# Designing a small helical binder for an actinomycete polyketide cyclase family protein

The target is a polyketide cyclase/dehydrase/lipid transport protein from Actinomycetes.

Target sequence: MTVLLRAIETSAPTEAVARYLTDFTTAEAWDPGTVSCRRLDEGPVRVGSRFENVSRFRGRETTLVYRLTELVPGVRVTFIGDNKTVTTIDDLHFEPLSTGCRVRYQVDFRFKGLARLAVPFLRPSLEHLADAGAARMKTVLDALPT

Starting binder, 69 residues: NKIKKIVDKVLKTSSDVLTAFVKQHEEDIKNGEDKDYLADQAKFVFGSMIDYAADGLEEIKEVLKEENQ

Here is the predicted structure of the unmutated complex.
Amino acid sequence: MTVLLRAIETSAPTEAVARYLTDFTTAEAWDPGTVSCRRLDEGPVRVGSRFENVSRFRGRETTLVYRLTELVPGVRVTFIGDNKTVTTIDDLHFEPLSTGCRVRYQVDFRFKGLARLAVPFLRPSLEHLADAGAARMKTVLDALPT
Amino acid sequence: NKIKKIVDKVLKTSSDVLTAFVKQHEEDIKNGEDKDYLADQAKFVFGSMIDYAADGLEEIKEVLKEENQ
């Protein structure tokens, strides 16, 4: 089990932050590991919306198809990514603060089969990527229009 | 010393993973898993191990850089 959790505090209002991050294509802006992230269906972003995410990790590209599985506007959004190697559960919670909001971003990496054995090798790099991602997300969220 | 600790950690982690790999790979073969899939998974595990060892080398380089100040 490989679970990473980071908290990001921003001056941006909770509703703006939640609306922004619910559109997972914005990962191109806030996730240093994302090469591209595009919508696979049409219409408003909603439960069942699908995204193709291409990430680069240690010089290798990996594609995951993400599905938005839970949406409580302004409170929570969940994306589940999947491929032959790993399932990821990205779980975002939004908490209003007196000025701005806090984002709690949890990723559960569920590696499949033999790939599960690589976790001890991967964890330091994943922790580093999560730190860089949290820092980048703060910069992006702090720049959102108010 | 710092270099010995780095090497010991890389060796221990790699040995533990490879021991588990051999056991699980044997079981997957007995269970009739697809050979191409198993090869892809093995590549992932060994590639990750190589990356991990390369990280250990970078740590050693930093230790040696500090000792030469």
């Amino acid at each position: 089990m490989t679970v990473l959790l980071r908290a990001i505090e921003t001056s941006a209002p909770t509703e703006a932050v939640a609306r922004y991050l619910t559109d997972f294509t914005t990962a191109e802006a806030w996730d240093p590991g994302t090469v591209s992230c595009r919508r696979l269906d049409e219409g408003p972003v909603r439960v069942g919306s699908r995204f193709e995410n291409v990430s680069r990790f240690r010089g290798r590209e990996t594609t995951l198809v993400y599905r938005l599985t839970e949406l409580v506007p302004g409170v929570r959004v969940t994306f589940i990514g999947d491929n032959k190697t790993v399932t990821t559960i990205d779980d975002l919670h939004f908490e209003p603060l007196s000025t701005g909001c806090r984002v709690r971003y949890q990723v559960d990496f569920r590696f499949k089969g033999l790939a599960r054995l690589a976790v001890p090798f991967l964890r330091p790099s994943l922790e580093h990527l999560a730190d860089a991602g949290a820092a980048r997300m703060k910069t992006v969220l702090d720049a959102l229009p108010t | 010393n710092k270099i010995k600790k780095i090497v010991d950690k890389v060796l221990k982690t790699s040995s533990d993973v490879l021991t588990a790999f051999v056991k699980q790979h044997e079981e997957d073969i007995k269970n009739g898993e697809d050979k191409d899939y198993l090869a892809d998974q093995a590549k992932f595990v060994f590639g990750s191990m190589i990356d991990y060892a390369a990280d250990g080398l970078e740590e050693i380089k930093e230790v040696l850089k500090e000792e030469n100040q």

The site on the target combines a largely hydrophobic helical surface, including Leu114, Leu117, Phe121 and Leu122, with strand residues such as Phe57, Arg60 and Phe111 and loop residues such as Arg58 and Lys84. Two binder helices lie against it.

All structures and outcomes here are computed, by modelling each complex and assessing its interface, and none is measured. Each candidate makes substitutions in the template, meaning the best binder so far, and is compared with it.

1. Ser48, on the binder's second helix, rests against the target's Phe121 and Leu122. Is Ser48Tyr a favourable change? No, it is predicted to be strongly unfavourable. Tyrosine keeps both contacts and reaches the target's Phe57, Arg58 and Arg60, while the binder's Gly47 backbone gains a hydrogen bond to Arg60. These contacts do not explain the loss; the ring may fit awkwardly in this particular template.

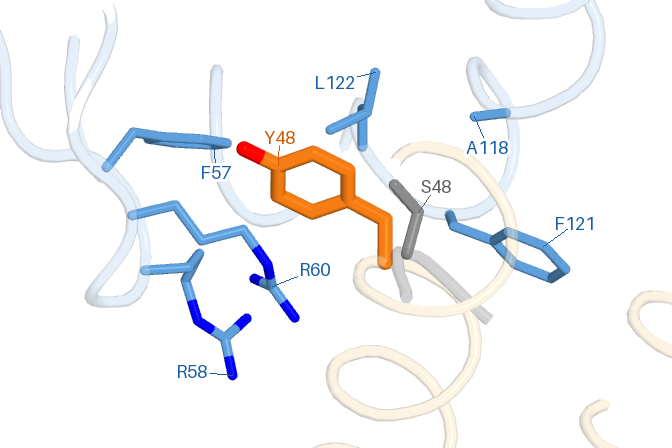
Ser48Tyr, with the old side chain gray, the new one orange and target residues, including Phe57, Arg60 and Phe121, blue. Throughout, dashed lines are the polar contacts of just the one model drawn; the text goes by what most predictions agree on, which may be fewer bonds.

2. The binder's Phe21 touches target Leu114 and Leu117, its Asp28 grazes Leu114, and its Gln41 hydrogen-bonds to the target backbone at Lys112 and Leu114. Does a candidate with Phe21Ile, Asp28Leu and Gln41Leu at least match the template? No, it is predicted to fall far short. Both new leucines contact Leu114, but Ile21 loses it, and Leu41 cannot form the hydrogen bonds. Leaving those backbone groups unpaired may contribute.

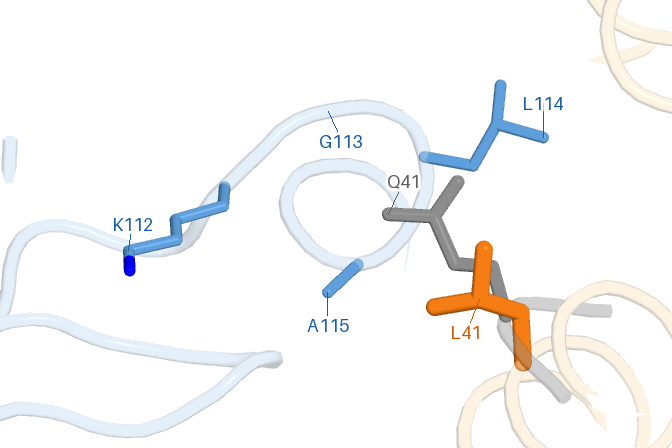
Gln41Leu beside target Lys112, Gly113, Leu114 and Ala115.

3. Further along the second helix from the backbone-bonding Gln41, the binder's Met49 and Tyr52 lie against target Phe121. Do Gln41Ile, Met49Gln and Tyr52Phe sacrifice binding strength? Yes, predicted strength drops sharply. Gln49 and Phe52 still meet Phe121, but Ile41 touches Leu114 without hydrogen bonds. Their loss is again a suspect, as is placing a polar amide against an aromatic ring.

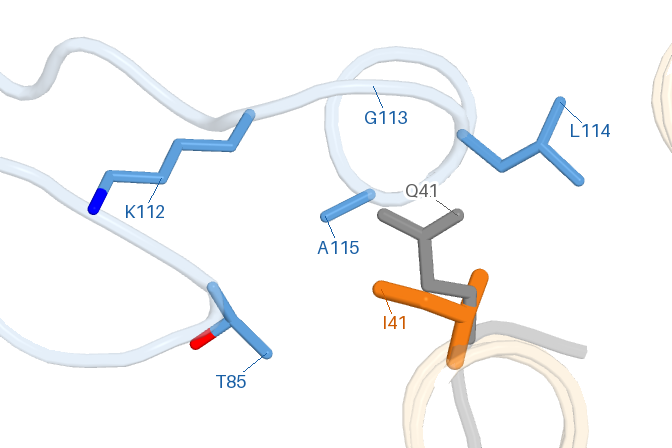
Gln41Ile with target Thr85, Lys112 and Leu114.

4. Ala20, on the binder's first helix, touches target Leu117. Does Ala20Lys give better affinity than the template has? Yes, predicted affinity is better, and this candidate becomes the template. Lysine contacts the same leucine and forms no salt bridge. Its longer hydrocarbon stem may cover Leu117 more fully than alanine's methyl group does.

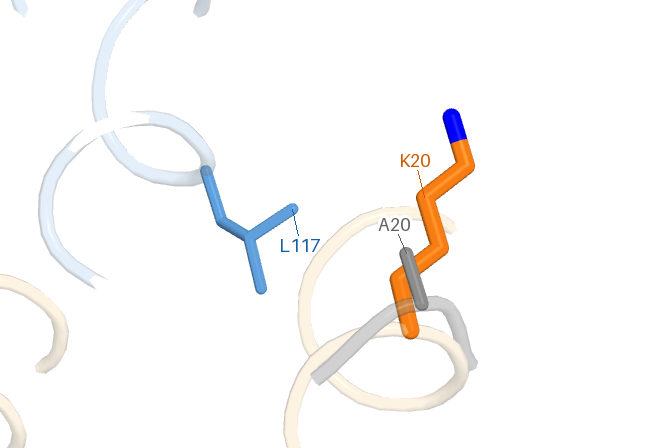
Ala20Lys next to target Leu117.

5. The binder's Phe44 sits among target Thr85, Phe111, Ala115, Ala118 and Leu122. Its Val17 and Met49 flank target Phe121, and its Gln41 bonds to the Leu114 backbone. Does it bind better with Val17Trp, Gln41Val, Phe44Met and Met49Leu? No, modelled binding is far worse. The binder cannot be placed reliably, so there are no new contacts to interpret or single substitution to blame.

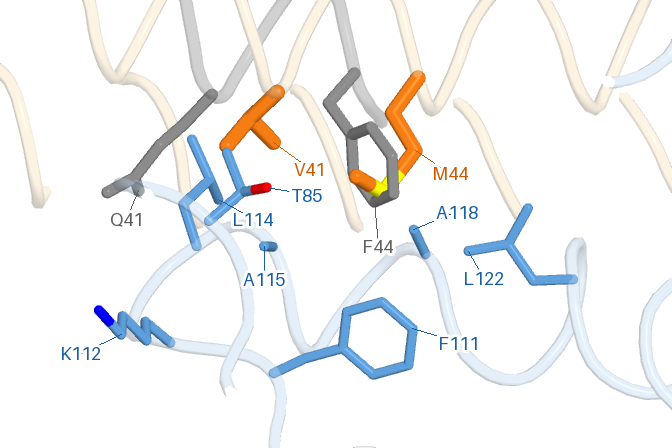
Phe44Met and Gln41Val with target Phe111, Leu114 and Leu122.

6. The binder's Asp28 and Gly47 only brush target Leu114 and Arg60, respectively, while its Tyr37 bonds to the target's Lys84 backbone and its Phe44 occupies the pocket by Phe111. What is the verdict on Asp28Glu, Tyr37Trp, Phe44Trp and Gly47Met? Unfavourable, with weaker predicted binding. Glu28 and Met47 make fuller contact and Trp37 keeps the hydrogen bond, but Trp44 loses target Ala115 and Ala118. The larger ring may seat less well.

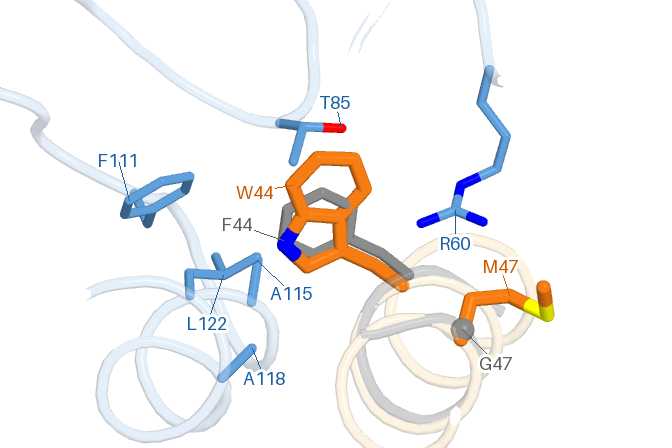
Phe44Trp and Gly47Met with target Arg60, Phe111, Ala115 and Ala118.

7. Gln24, on the binder's first helix, leans on target Leu114. Is Gln24Glu a favourable change? No, it is predicted to be unfavourable. Glutamate leaves Leu114, touches target Leu117 and forms a salt bridge with target Arg116. In this template, the new charge pair may not repay the lost packing and the cost of shedding water.

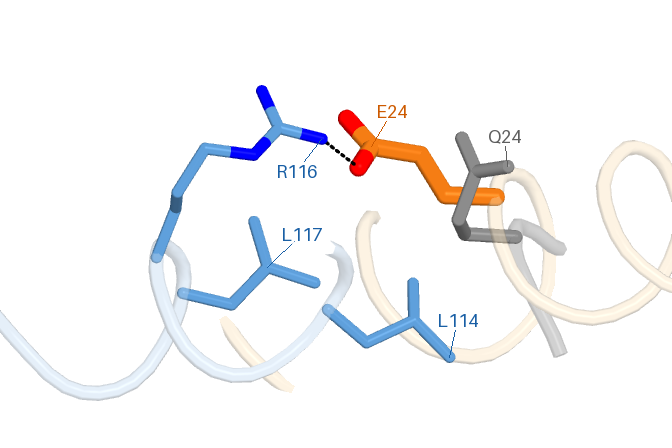
Gln24Glu among target Leu114, Arg116 and Leu117.

8. The binder's Lys20 and Phe21 cover target Leu117. Its Phe21 also meets target Leu114, which its Leu38 skims, and its Ser48 touches target Phe121 and Leu122. Do Lys20Asn, Phe21Ala, Leu38Ile and Ser48Asn clear the bar set by the template? No, predicted binding falls far below it. The asparagines and isoleucine keep the old partners, but Ala21 hardly reaches either leucine. Losing the aromatic ring is a plausible cause, though it is not tested alone.

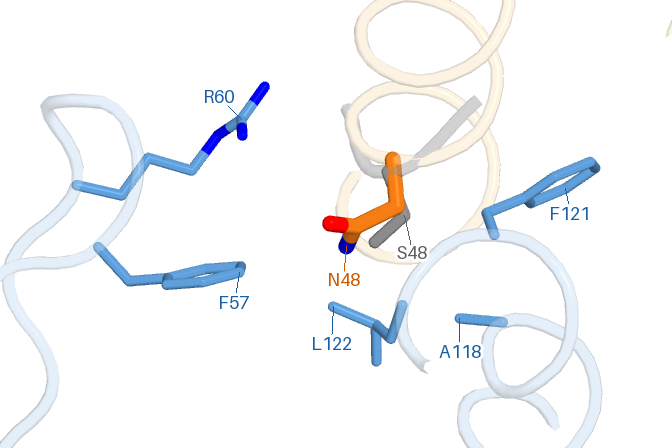
Ser48Asn with target Phe57, Phe121 and Leu122.

9. On the binder's second helix, Val45 lightly touches the target's helical surface, Met49 and Tyr52 meet target Phe121, and Asp55 pairs with target Arg58. Do Val45Ile, Met49Val, Tyr52Leu and Asp55Gln sacrifice strength? Yes, the computed loss is large. No dependable arrangement of the complex emerges, so contacts offer no explanation. Removing a charge and reshaping the cover over Phe121 could both matter.

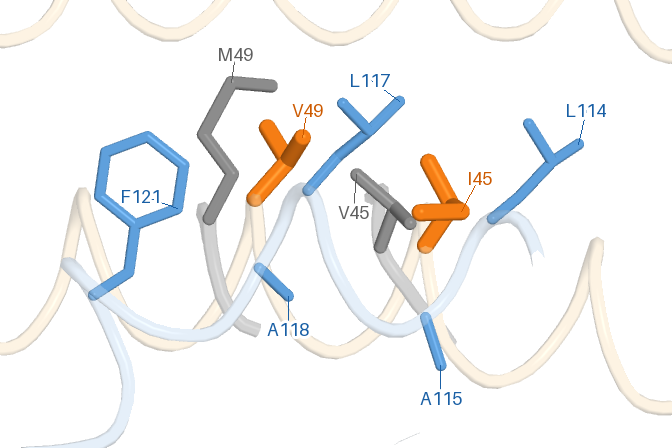
Val45Ile and Met49Val with target Leu114, Ala118 and Phe121.

10. The binder's Ser14 touches target Phe121, its Gln24 rests on target Leu114, and its Gly47 grazes target Arg60. Do Ser14Val, Gln24Glu and Gly47Asp give better affinity? Yes, predicted affinity improves, and all three enter the template. Val14 offers Phe121 a hydrophobic surface, Glu24 again pairs with Arg116, and Asp47 forms a salt bridge with Arg60, although the binder's positive Lys43 now lies near that arginine. Since Gln24Glu alone is unfavourable, the gain probably comes from one or both companions, or from the combination.

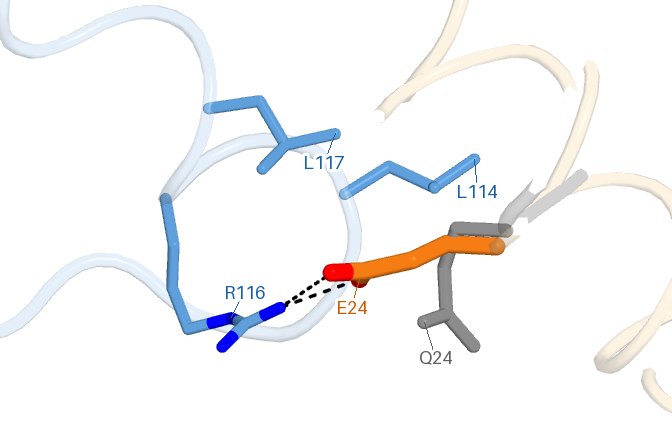
Gln24Glu with target Leu114, Arg116 and Leu117.

11. The binder's His25 and Asp28 scarcely reach target Leu114, its Ser48 meets target Phe121 and Leu122, and its Ala53 has no consistent partner. Does it bind better with His25Phe, Asp28Ala, Ser48Tyr and Ala53Met? Yes, modelled binding is better, and all four are carried forward. Phe25 and the binder's Leu38 now press on Leu114, while Ala28 and Met53 make no lasting target contact. Tyr48 meets target Phe57, Arg58, Arg60 and Leu122, this time without Phe121. Given its poor showing in the first candidate, tyrosine's value here seems to depend on its surroundings.

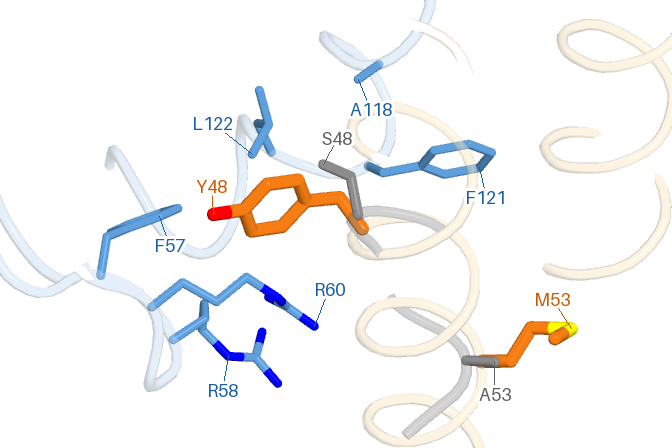
Ser48Tyr and Ala53Met with target Phe57, Arg58, Arg60 and Leu122.

12. The binder's Lys20 lies along target Leu117. What is the verdict on Lys20Leu? Neutral: predicted binding is about the same, and the template keeps lysine. Leucine makes the same contact, which suggests that hydrocarbon surface matters more here than positive charge.

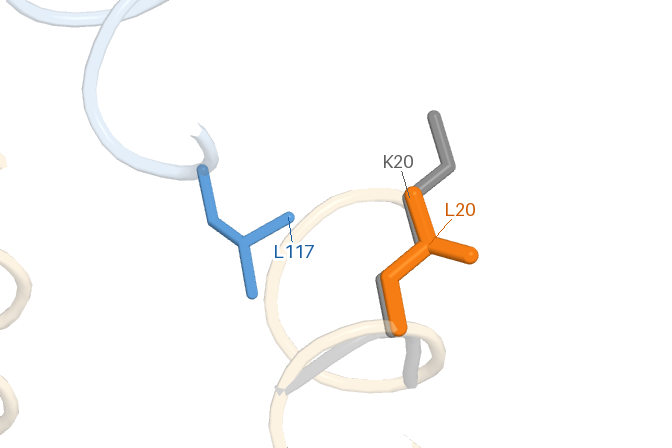
Lys20Leu beside target Leu117.

13. Leu38, on the binder's second helix, contacts target Leu114. Is Leu38Met a favourable change? It is predicted to be neither helpful nor harmful, so leucine stays. Methionine only brushes Leu114. The looser contact may cost little because the binder's Phe25 and Gln41 also cover that residue.

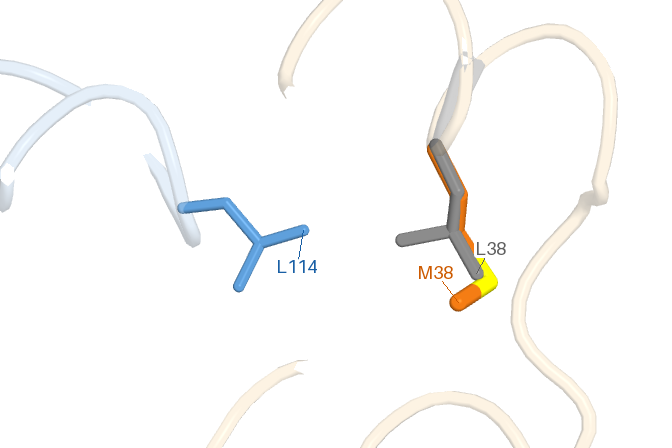
Leu38Met beside target Leu114.

14. The binder's Lys20 touches target Leu117, its Phe44 fills the pocket by target Phe111, and its Met49 meets target Phe121. Does a candidate with Lys20Tyr, Phe44Leu and Met49Leu at least equal the template? No, it is predicted to be far weaker. Leu49 keeps Phe121, but Tyr20 almost loses Leu117, and Leu44 retains only target Ala115. An underfilled pocket is a likely contributor, since leucine lacks phenylalanine's reach and flat face.

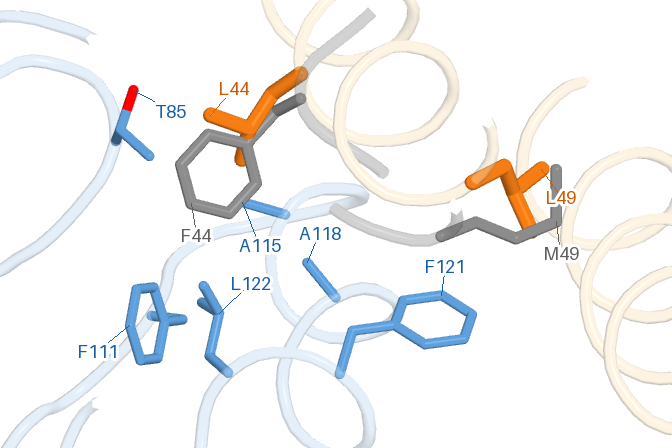
Phe44Leu and Met49Leu with target Phe111, Ala115, Phe121 and Leu122.

15. The binder's Thr13 touches target Phe121, its Glu24 pairs with target Arg116, and its Tyr48 spans target Phe57, Arg58, Arg60 and Leu122. Do Thr13Met, Glu24Leu and Tyr48Gln sacrifice strength? Yes, predicted strength falls. Met13 adds target Pro120, but Leu24 cannot form the salt bridge, and Gln48 touches only target Ala118, Phe121 and Leu122. The binder's Val14 and Val17 also lose contacts, so the cost may be spread across both helices.

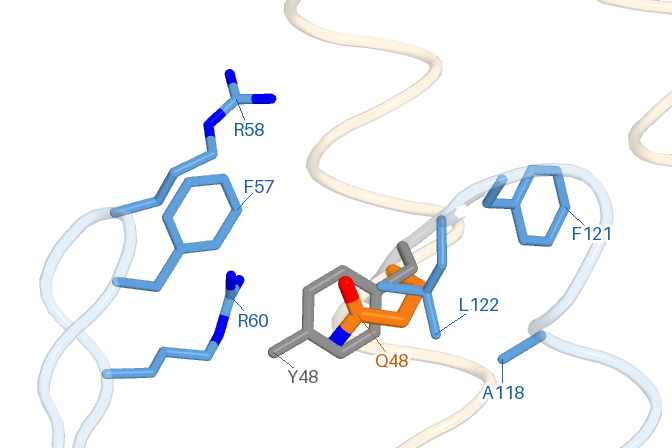
Tyr48Gln with target Phe57, Arg60, Phe121 and Leu122.

16. In the current template, the binder's Phe21 rests on target Leu117. Does Phe21Trp give better affinity? No, computed affinity is about equal, and phenylalanine remains. Tryptophan keeps Leu117, while target Leu114 gains contact with the binder's Glu24 and loses it with Leu38. The larger ring apparently has room but adds little.

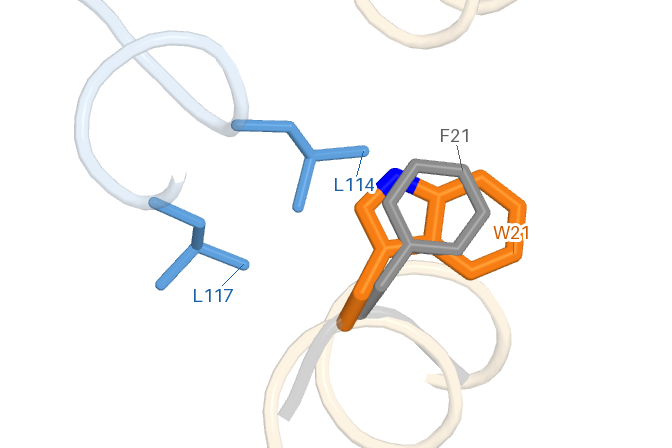
Phe21Trp with target Leu114 and Leu117.

17. The binder's Lys20 and Phe25 touch target Leu117 and Leu114, respectively, and its Asp47 pairs with target Arg60. Does it bind better with Lys20Met, Phe25Tyr and Asp47Ser? No, predicted binding is about the same, and the template stands. Met20 and Tyr25 keep those leucine contacts, and the binder's Phe21 regains Leu114, but Ser47 hardly reaches Arg60. The salt bridge is apparently dispensable or compensated, perhaps because the binder's Asp51 also pairs with Arg60.

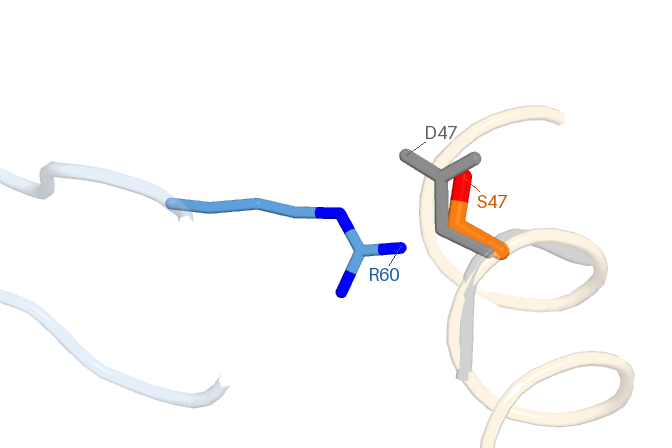
Asp47Ser beside target Arg60.

18. The binder's Thr13, Val17 and Tyr52 surround target Phe121, with Val17 also touching target Leu117 and Pro120. What is the verdict on Thr13Trp, Val17Trp and Tyr52Trp? Strongly unfavourable, with much weaker predicted binding. Each tryptophan touches Phe121, and Trp17 hydrogen-bonds to the Leu117 backbone. The binder's Val45 gains contacts while its Val14 loses Phe121, suggesting that the added bulk shifts how the helices sit.

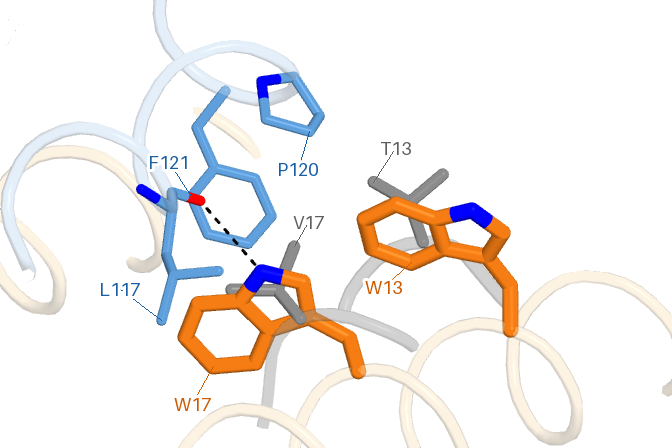
Val17Trp and Thr13Trp with target Leu117, Pro120 and Phe121.

The best design overall is candidate 11, predicted to bind far better than the start, with a confidently modelled interface. It carries Ser14Val, Ala20Lys, Gln24Glu, His25Phe, Asp28Ala, Gly47Asp, Ser48Tyr and Ala53Met.

Final sequence: NKIKKIVDKVLKTVSDVLTKFVKEFEEAIKNGEDKDYLADQAKFVFDYMIDYMADGLEEIKEVLKEENQ

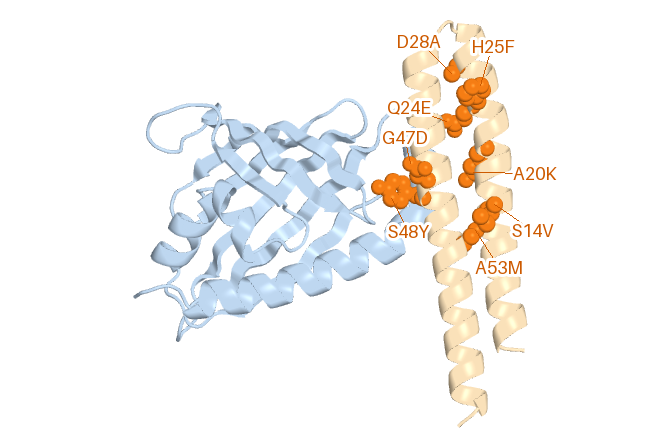
The final complex, with the target pale blue, the binder pale orange and side chains that differ from the start as orange spheres.

Against this target, the predictions favour a binder that covers the hydrophobic helical surface and pairs with the polar groups around it. On the binder's second helix, that means phenylalanine at 44 for the pocket by target Phe111, and glutamine at 41 for hydrogen bonds to the target backbone. Every candidate replacing either fares worse, though always with other substitutions present. The binder's Tyr37 adds another backbone bond, and its Asp51 and Asp55 face the target's arginines, although none of these is tested alone.

Around target Phe121, the predictions favour compact binder residues at 13, 14 and 17, together with Met49 and Tyr52. Over target Leu114 and Leu117, they favour a side chain with substantial aliphatic surface at 20 and aromatic rings at 21 and 25. Binder positions 38 and 47 tolerate some variation. Glu24 and Tyr48 belong to the best design, yet each is unfavourable when introduced alone, so they should be judged with their neighbours.

The changes to avoid, on these predictions, are a hydrophobic replacement for Gln41, a resized side chain at 44, loss of the ring at 21, and several tryptophans crowded around target Phe121.